# Reshaping a nanobody's interface with a phosphohydrolase

The target, a phosphohydrolase from Micrococcales: MTGIDLTTWARGPMDELSVEGRIDQVARAQAVAVVAHEGQIDKLGVAYIGHPAAVAARFDPKEQTLEHCAAWLHDVIEDTSVDANLLARAGIHDDVIEVVKLLTRGPDDGDDYYRRIAAHPAARAVKLSDIRHNTDPDRTHLLDAESRERLAAKYRHALHLLGN

The starting nanobody (VHH): QVQLQESGGGLVQAGGSLRLSCAASGRTSGILAMGWFRQAPGKEREFVAAVNWNGPDTYNADSVKGRFTISRDNAKNTVSLQMNSLKPEDTAVYYCAADVYLPATGRRKRYWGQGTQVTVSS

Backbone model:
């Protein structure tokens, strides 16, 4: 983290927001996620927004506001036309945007993606919740066996790199 | 982990000038930005000015634009606020603040000084 948007610096760090500030951030994160993912479907043919909602549900919106908001937004940069600048203009806190950027794959990312996430406790927590939802037996039993085996192998390696 | 010490406050006549300084000590390698807030009696604390620690960007509140200039000296871990054309409504306790990145948590924390009184007499 080399610089901060000074025009919003009066707001302060995410962890020091008032209850009102935390409510504001949760509402903004949810609204952006809903709009950005409109019309997208998951591998089971269900509205995609259910995935960010499920990942976020593992984090208390009051006590873990950073993780909760980042979970709602974790695929927004990767899977939609919304970028970090638009998140900032939508009023998403810089601390949340930093975590979302860590959770977004770059074009040349391999194992270093997971190593960078492992080094950031909030990003690691969100990624672990993401993997938990993607590998939930209650969901994966609805996929064919080939798809289940492929997902299991992919995330076994990811969990190792996250130090799980 | 970071301690902030303000200096330079005092009494000054309207139209006068004053220079505040704030020195950071402790684990200062993670400083991202420093700045000033102020709080007048019976009012909420308000933002005055800020500077990025690793770049040239500064930002001033509208109420002090053109009158106050924030600067930094990274070698001394010091931020300063030059206050010119002072008005009675600038009377307040001025607080230094620093945002520090904490690698162990992946979060930033804001540290505060104890404040220094500035009184502008008419």
């Amino acid at each position: 983290m080399t610089g901060i948007d000074l025009t919003t610096w009066a707001r302060g760090p995410m962890d020091e927001l008032s209850v009102e500030g935390r409510i504001d951030q949760v509402a903004r994160a949810q609204a952006v996620a809903v709009v950005a993912h409109e019309g997208q479907i998951d591998k089971l043919g269900v509205a995609y927004i259910g995935h960010p909602a499920a990942v976020a549900a593992r984090f208390d919106p009051k006590e873990q506001t950073l993780e909760h908001c980042a979970a709602w937004l974790h695929d927004v940069i990767e899977d939609t036309s919304v970028d970090a600048n638009l998140l900032a203009r939508a009023g998403i806190h810089d601390d949340v945007i930093e975590v979302v950027k860590l959770l977004t794959r770059g074009p040349d990312d391999g194992d270093d993606y997971y190593r960078r996430i492992a080094a950031h406790p909030a990003a690691r927590a969100v990624k672990l919740s993401d993997i938990r939802h993607n590998t939930d037996p209650d969901r994966t039993h609805l996929l064919d066996a080939e798809s289940r085996e492929r997902l299991a192998a992919k995330y076994r390696h990811a969990l190792h790199l996250l130090g799980n | 982990q970071v301690q902030l010490q303000e200096s330079g406050g005092g009494l000054v006549q309207a139209g006068g000038s004053l220079r505040l300084s704030c020195a950071a000590s402790g684990r200062t390698s993670g400083i991202l930005a420093m700045g000033w807030f102020r709080q007048a009696p019976g009012k909420e604390r308000e933002f005055v000015a800020a500077v990025n620690w690793n770049g040239p960007d500064t930002y001033n509140a509208d109420s002090v634009k053109g009158r106050f200039t924030i600067s930094r000296d990274n070698a001394k871990n010091t931020v300063s606020l030059q206050m010119n054309s002072l008005k009675p409504e600038d009377t307040a306790v001025y607080y230094c603040a620093a945002d520090v990145y904490l690698p162990a948590t992946g979060r930033r924390k804001r540290y505060w000084g104890q404040g220094t009184q500035v009184t502008v007499s008419s």

Residues are numbered sequentially along each chain, not by an antibody scheme. All structures here are computed, and each effect on binding is inferred from how the modelled interface is rated, with nothing measured.

The site lies mainly near the target's N-terminus. Target Trp9, in a helix, sits against the nanobody's Ala33, Phe37, Phe47, Ala50, Asp99 and Arg110. The nanobody's Leu32, Asn52 and Tyr59 cover the target stretch from Met1 to Thr7, while its Arg107 and Arg108 reach target Asp15, Glu67 and Asp95.

Each step makes replacements in the parent, the best design so far. They carry forward only if the variant ranks higher.

## CDR3 and the surroundings of target Trp9

Step 1, Asp99Leu + Pro103Glu, is expected to hurt binding badly. In CDR3, Asp99 packs against target Trp9 and hydrogen bonds to it, whereas leucine can only pack. Position 103 hardly meets the target as either residue. The nanobody's Arg110 gains a salt bridge to target Glu16 but loses its backbone hydrogen bond there. Losing the bond to Trp9 may be costly, as may removing a proline that stiffens the loop.

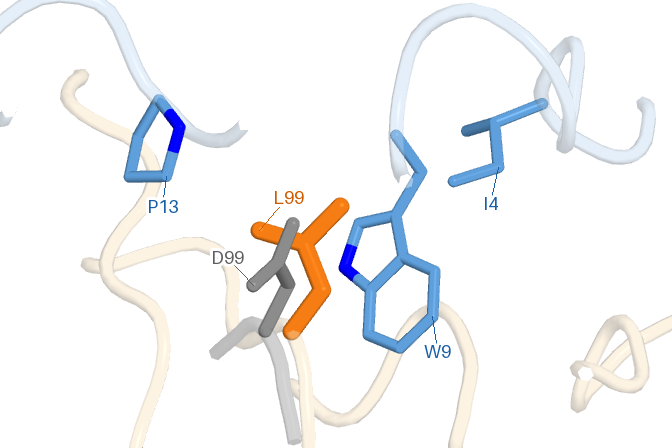
Asp99Leu near target Ile4, Trp9 and Pro13, with the old side chain gray, the new one orange and target residues blue. In every panel, a dashed line is a polar contact in that particular model; the text goes by what most predictions agree on, which may be fewer bonds.

With Gly35Arg + Thr105Tyr in step 2, predicted affinity decreases sharply, and no reliable pose emerges. Gly35 in CDR1 only brushes target Trp9, and Thr105 in CDR3 grazes target Pro121 and Ala122. Both replacements add bulk, and an arginine may not fit beside the tryptophan.

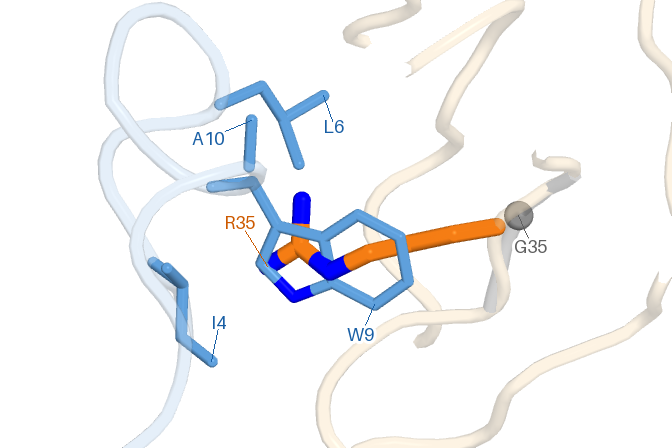
Gly35Arg laid onto the parent's pose, with target Ile4, Leu6, Trp9 and Ala10.

Step 3, Asp99Leu + Ala104Val, underperforms in silico. Leu99 packs on target Trp9 and Pro13, again without the hydrogen bond, and the nanobody's Ala33 slips from Trp9 to target Ile4. Position 104 stays on the fringe of target Pro121. The drop is smaller than in step 1, so the accompanying replacement matters too.

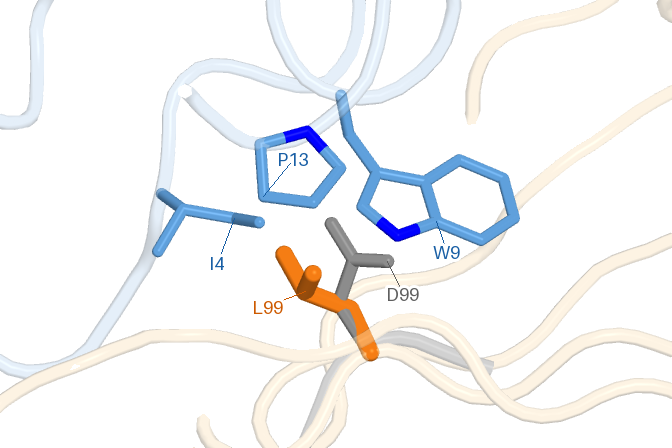
Asp99Leu beside target Ile4, Trp9 and Pro13.

Met34Phe + Arg107Asn, step 4, ranks far lower and has no dependable pose. Arg107 in CDR3 forms salt bridges with target Asp15 and Glu67 and lies against target Leu66. Asparagine has neither the charge nor the reach for this role. Met34 in CDR1 scarcely touches the target, but this position usually faces the nanobody's core, which phenylalanine could disturb.

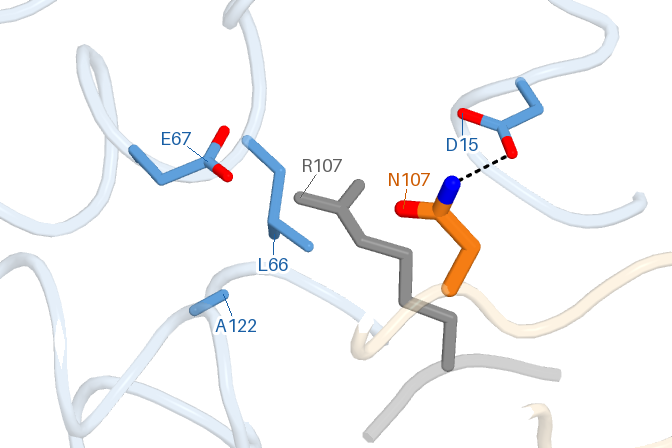
Arg107Asn with target Asp15, Leu66, Glu67 and Ala122.

## The edges of the site

Step 5, Met34Val + Tyr59Asn + Thr105Trp, is predicted to diminish binding. The ring of Tyr59 in CDR2 covers target Leu6 and Thr7. Asparagine keeps the Leu6 contact and adds a hydrogen bond to its backbone, but gives up Thr7. Val34 and Trp105 make only glancing contact, so the added tryptophan buys little surface. These modest changes do not single out a cause.

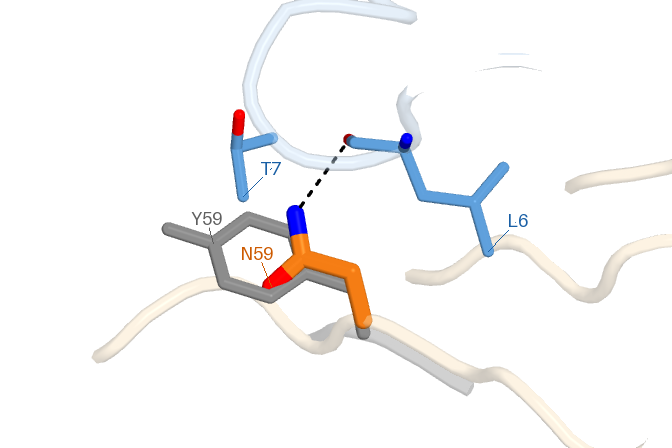
Tyr59Asn next to target Leu6 and Thr7.

In step 6, Leu32Trp + Asn52Ile + Arg108Leu underperforms severely in silico, and its placement is uncertain. In the parent, Leu32 of CDR1 rests on target Met1 and Ile4, Asn52 of CDR2 hydrogen bonds to the Ile4 backbone, and Arg108 of CDR3 pairs with target Asp95. The isoleucine and leucine side chains cannot make these polar interactions, and tryptophan may crowd the target's N-terminus.

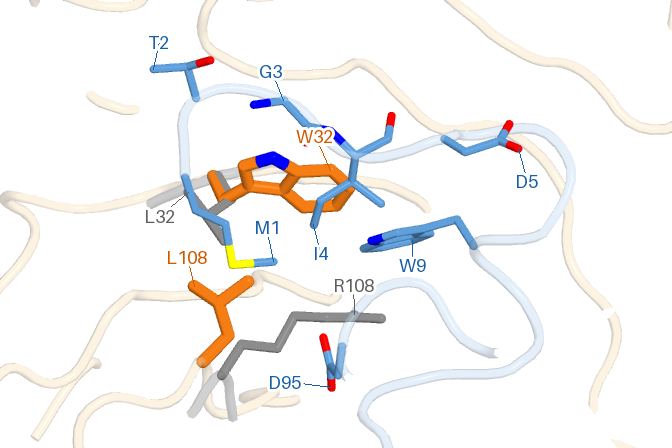
Arg108Leu and Leu32Trp laid onto the parent's pose, with target Met1 through Asp5, Trp9 and Asp95.

Predicted affinity decreases with step 7, Leu32Arg + Thr105Ser + Arg107Lys. Arg32 trades packing on target Met1 for a hydrogen bond to the backbone of target Thr2, and Ser105 stays peripheral. Lys107 keeps the salt bridge to target Asp15 but loses target Glu67 and Leu66. Charge alone seems insufficient here: arginine's broad guanidinium group can span neighbouring acids more readily than lysine's amine.

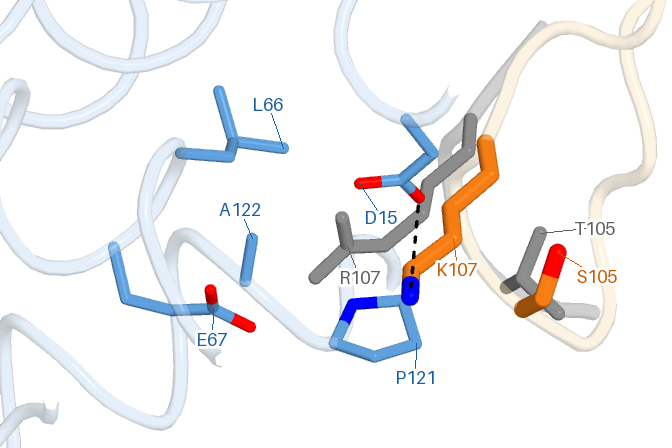
Arg107Lys and Thr105Ser with target Asp15, Leu66, Glu67, Pro121 and Ala122.

## The charged residues of CDR3

Step 8, Asp57Glu + Asp99Leu + Lys109Tyr, ranks much lower, with no trustworthy complex to inspect. Asp57 in CDR2 lies at the margin of target Leu6, and Lys109 in CDR3 just reaches target Pro13 and Glu16. Leu99 again cannot hydrogen bond to target Trp9, and removing the lysine may also weaken long-range attraction to this acidic surface.

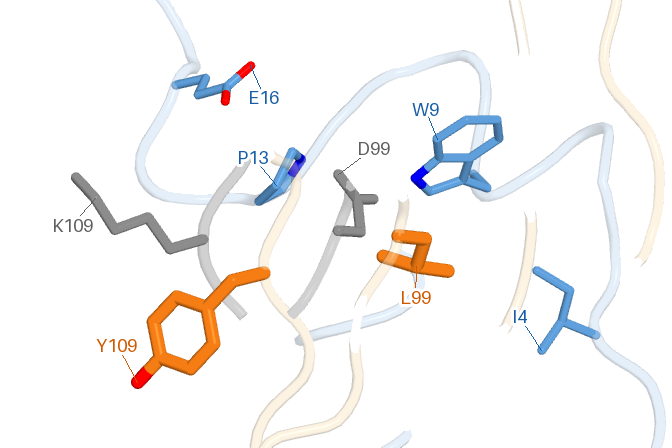
Asp99Leu and Lys109Tyr near target Ile4, Trp9, Pro13 and Glu16.

Asp99Arg + Arg107Lys in step 9 is expected to hurt greatly, and the model settles on no convincing pose. Lys107 still allowed a pose in step 7, which casts suspicion on Arg99. It swaps a short hydrogen-bond acceptor beside target Trp9 for a long cation, in a loop already rich in positive charge.

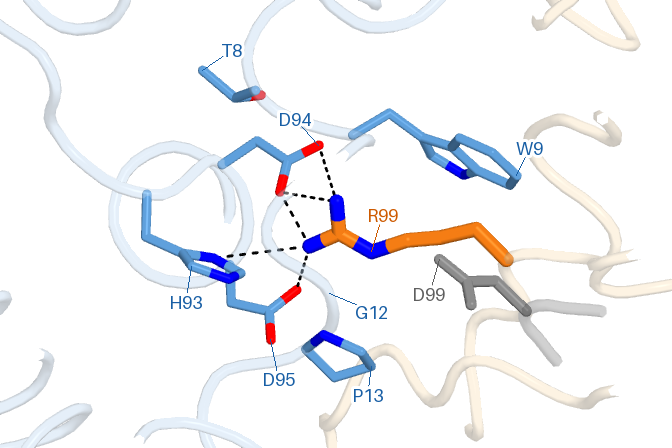
Asp99Arg among target Thr8, Trp9, Gly12, Pro13, His93, Asp94 and Asp95.

Step 10, Gly106Val + Arg108Ile, ranks lower and docks differently. In the parent, the Gly106 backbone hydrogen bonds to target His120, while Arg108 packs on target Ile4 and Pro13 and pairs with Asp95. Now Val106 meets target Arg89, and Ile108 meets target Leu6 and Arg28. Losing the salt bridge plausibly helps unseat the loop.

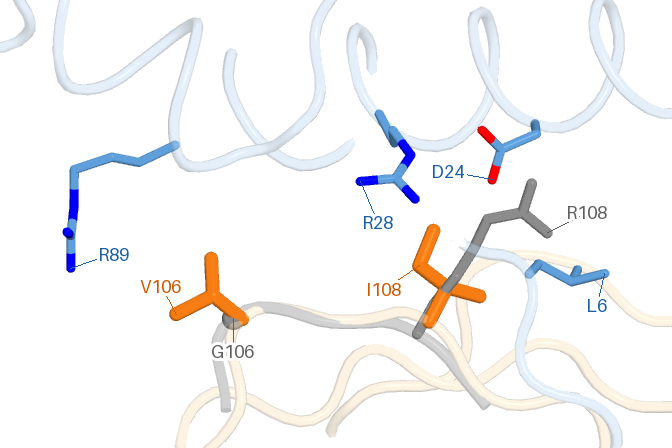
Arg108Ile and Gly106Val with target Leu6, Asp24, Arg28 and Arg89, the parent laid onto the new pose.

For step 11, Ala50Trp + Asp99Thr + Arg108Asn, predicted affinity falls steeply and the pose is unresolved. Ala50 in CDR2 sits directly against target Trp9, probably leaving too little room for another indole ring. Thr99 and Asn108 remain polar but lack the charges their predecessors bring to target Trp9 and Asp95. Any of these changes could be responsible.

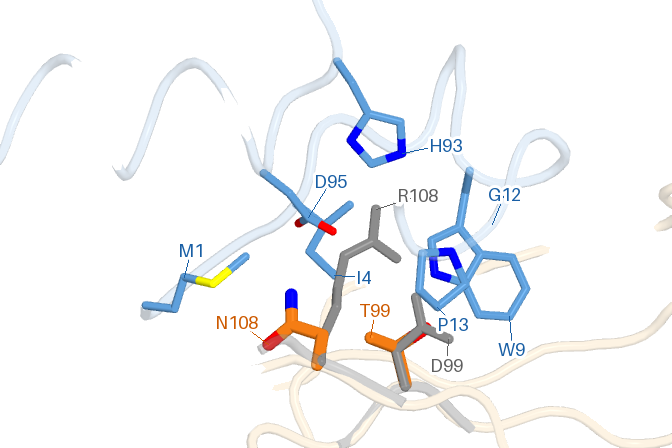
Arg108Asn and Asp99Thr laid onto the parent's pose, with target Ile4, Trp9, Pro13, His93 and Asp95.

Step 12, Gly35Leu + Arg108Val + Arg110Asn, is predicted to diminish binding heavily, again without a credible pose. Arg110 in CDR3 packs on target Trp9 and Pro13 and hydrogen bonds to the Trp9 backbone, a span asparagine is probably too short to cover. Val108 cannot pair with target Asp95, and Leu35 adds bulk beside Trp9.

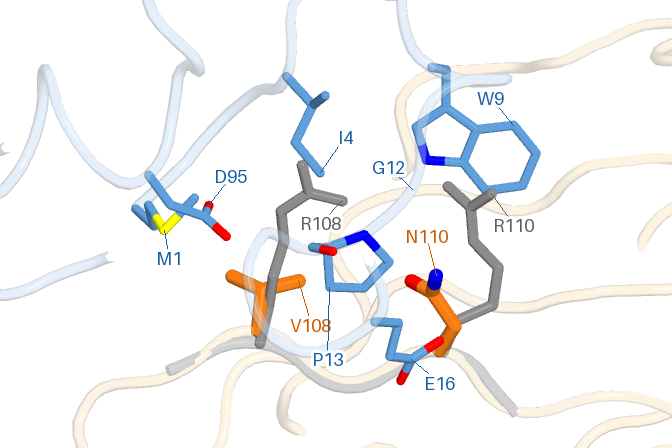
Arg110Asn and Arg108Val laid onto the parent's pose, with target Ile4, Trp9, Pro13, Glu16 and Asp95.

## CDR2 and the target's N-terminal stretch

Step 13, Asp57Asn + Tyr59Asp, leaves predicted affinity essentially unchanged, so the starting design remains the parent. Position 57 still only skims target Leu6. Asp59 packs on Leu6 but loses target Thr7. The tyrosine ring therefore looks dispensable, which suggests that its loss alone does not explain step 5.

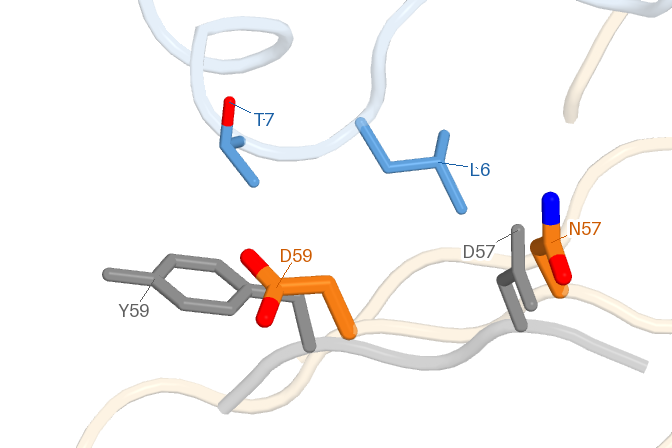
Tyr59Asp and Asp57Asn beside target Leu6 and Thr7.

Step 14, Ala50Val + Asn52Tyr, outperforms in silico and becomes the parent. Val50 keeps its contact with target Trp9 and extends to target Leu6. Tyr52 preserves the hydrogen bond to the backbone of target Ile4, and packs on Ile4 and Leu6 where asparagine packed on Gly3 and Leu6. Unlike the isoleucine of step 6, tyrosine offers both a polar group and nonpolar surface, which may suit this stretch.

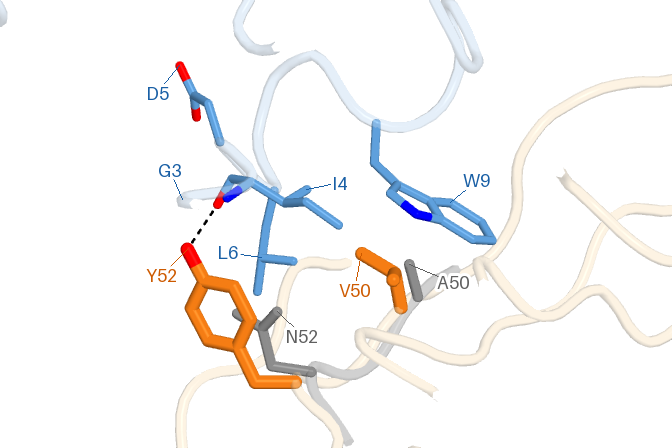
Asn52Tyr and Ala50Val with target Gly3, Ile4, Asp5, Leu6 and Trp9.

With Val50Ala + Tyr101Arg + Ala104Val in step 15, predicted affinity increases, and all three carry forward. Position 50 returns to alanine, releasing target Leu6 but keeping Trp9. In CDR3, Tyr101 only grazes target Ala119 and His120 in this parent, whereas Arg101 forms a salt bridge with target Glu98 and a hydrogen bond to the backbone of target Thr2. Val104 remains marginal.

Elsewhere, the nanobody's Tyr52 gains a hydrogen bond to the Leu6 backbone and its Ala97 meets Trp9, while Gly106 loses its bond to target His120 and Arg107 its packing on target Asp15. The new charge pair is a likely contributor, though it is not tested alone.

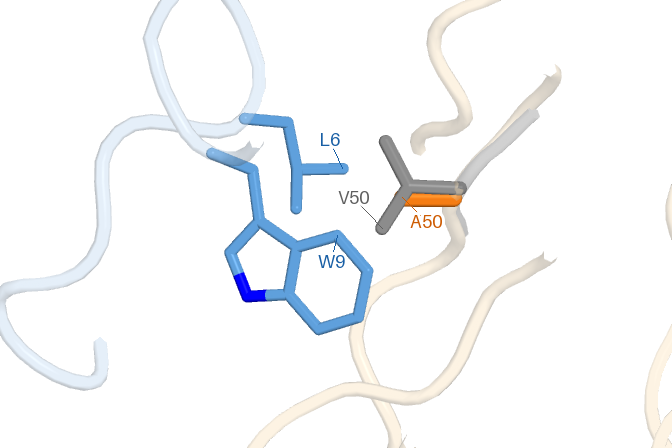
Val50Ala against target Leu6 and Trp9.

## CDR1 and CDR3 across the site

Step 16, Gly30Ser + Gly106Arg, is predicted to boost binding and gives the new parent. Position 30 in CDR1 has no persistent target contact before or after. Gly106 is by now barely in touch with target His120, but arginine lays its long side chain on His120 and Pro121, and the nanobody's Arg107 regains its packing on target Asp15. This added surface is the likelier explanation, although Ser30 could act through loop shape.

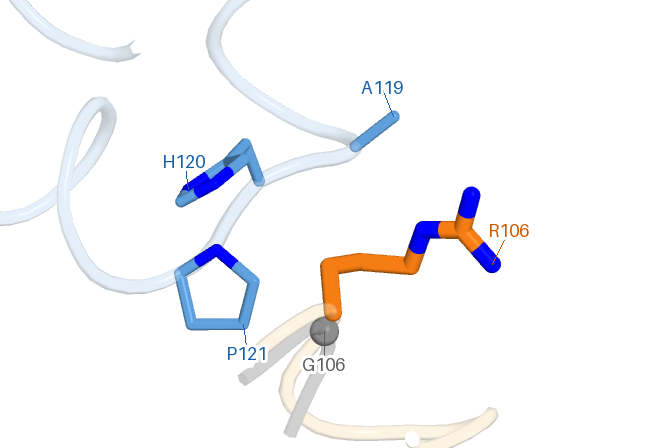
Gly106Arg alongside target Ala119, His120 and Pro121.

Step 17, Ala33His + Ala97Pro + Asp99Phe, ranks far lower and is discarded. His33 in CDR1 still packs on target Trp9, but Pro97 in CDR3 loses that contact, and Phe99 abandons Trp9 and its hydrogen bond for target Gly12 and Pro13. The pose shifts, costing the nanobody's Leu32, Phe47 and Tyr52 their packing on target Ile4, Ala10 and Leu6, respectively. New salt bridges from Arg108 to target Glu98 and Arg110 to target Glu16 evidently do not compensate.

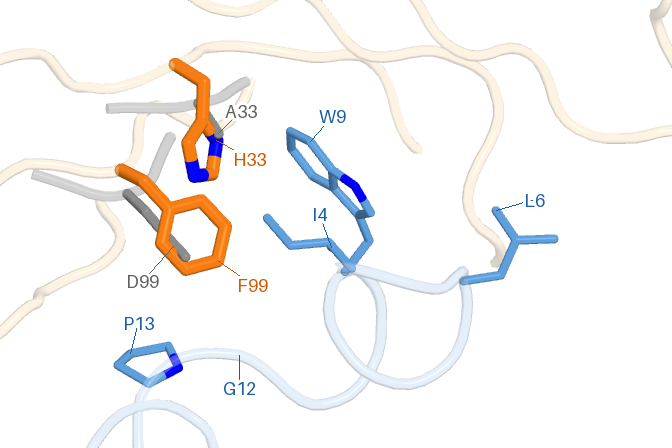
Asp99Phe and Ala33His with target Ile4, Leu6, Trp9, Gly12 and Pro13.

Met34Leu + Arg107Val, step 18, is expected to hurt substantially and yields no reliable pose, so the parent stays. Leucine is a conservative change at a position that hardly touches target Trp9. Valine at 107 cannot form salt bridges with target Asp15 and Glu67, making it the stronger suspect, in line with steps 4, 7 and 9.

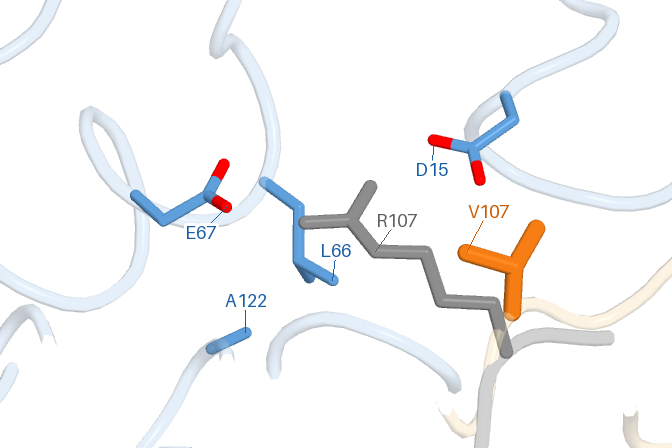
Arg107Val laid onto the parent's pose, with target Asp15, Leu66, Glu67 and Ala122.

## What this target wants

The best design comes from step 16 and carries Gly30Ser + Asn52Tyr + Tyr101Arg + Ala104Val + Gly106Arg. It ranks far higher than the start, and its interface is predicted with confidence.

Its sequence: QVQLQESGGGLVQAGGSLRLSCAASGRTSSILAMGWFRQAPGKEREFVAAVYWNGPDTYNADSVKGRFTISRDNAKNTVSLQMNSLKPEDTAVYYCAADVRLPVTRRRKRYWGQGTQVTVSS

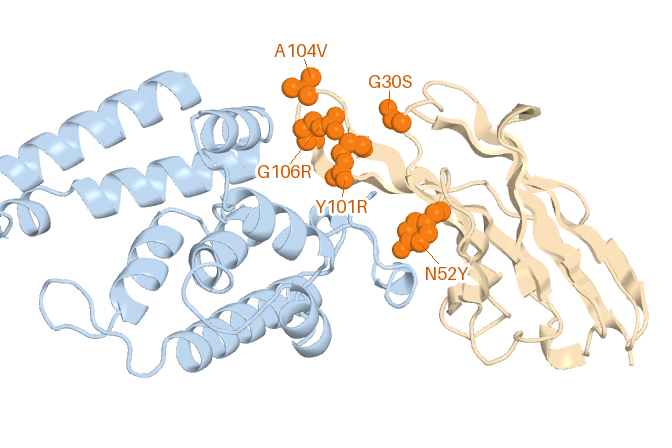
The whole final complex, target pale blue and nanobody pale orange, with side chains that differ from the start as orange spheres.

The predictions favor a close fit around target Trp9. The nanobody supplies small side chains at 33, 35, 50 and 97, the framework rings Phe37 and Phe47, a hydrogen bond from Asp99, and the long side chain of Arg110. Along target Ile4 and Leu6, they favor Tyr52, which both packs and hydrogen bonds, with Leu32 beside it.

They also favor arginines in CDR3: Arg101 for target Glu98, Arg107 for Asp15 and Glu67, Arg108 for Asp94 and Asp95, and Arg106 for packing on His120 and Pro121. Nanobody positions 57 and 59 appear more tolerant.

The changes to avoid are adding large side chains around target Trp9 and replacing the nanobody's Asp99, Arg107 or Arg108, even with lysine at 107. Every variant that does so ranks lower, though always with other replacements present, so each position's role remains an inference.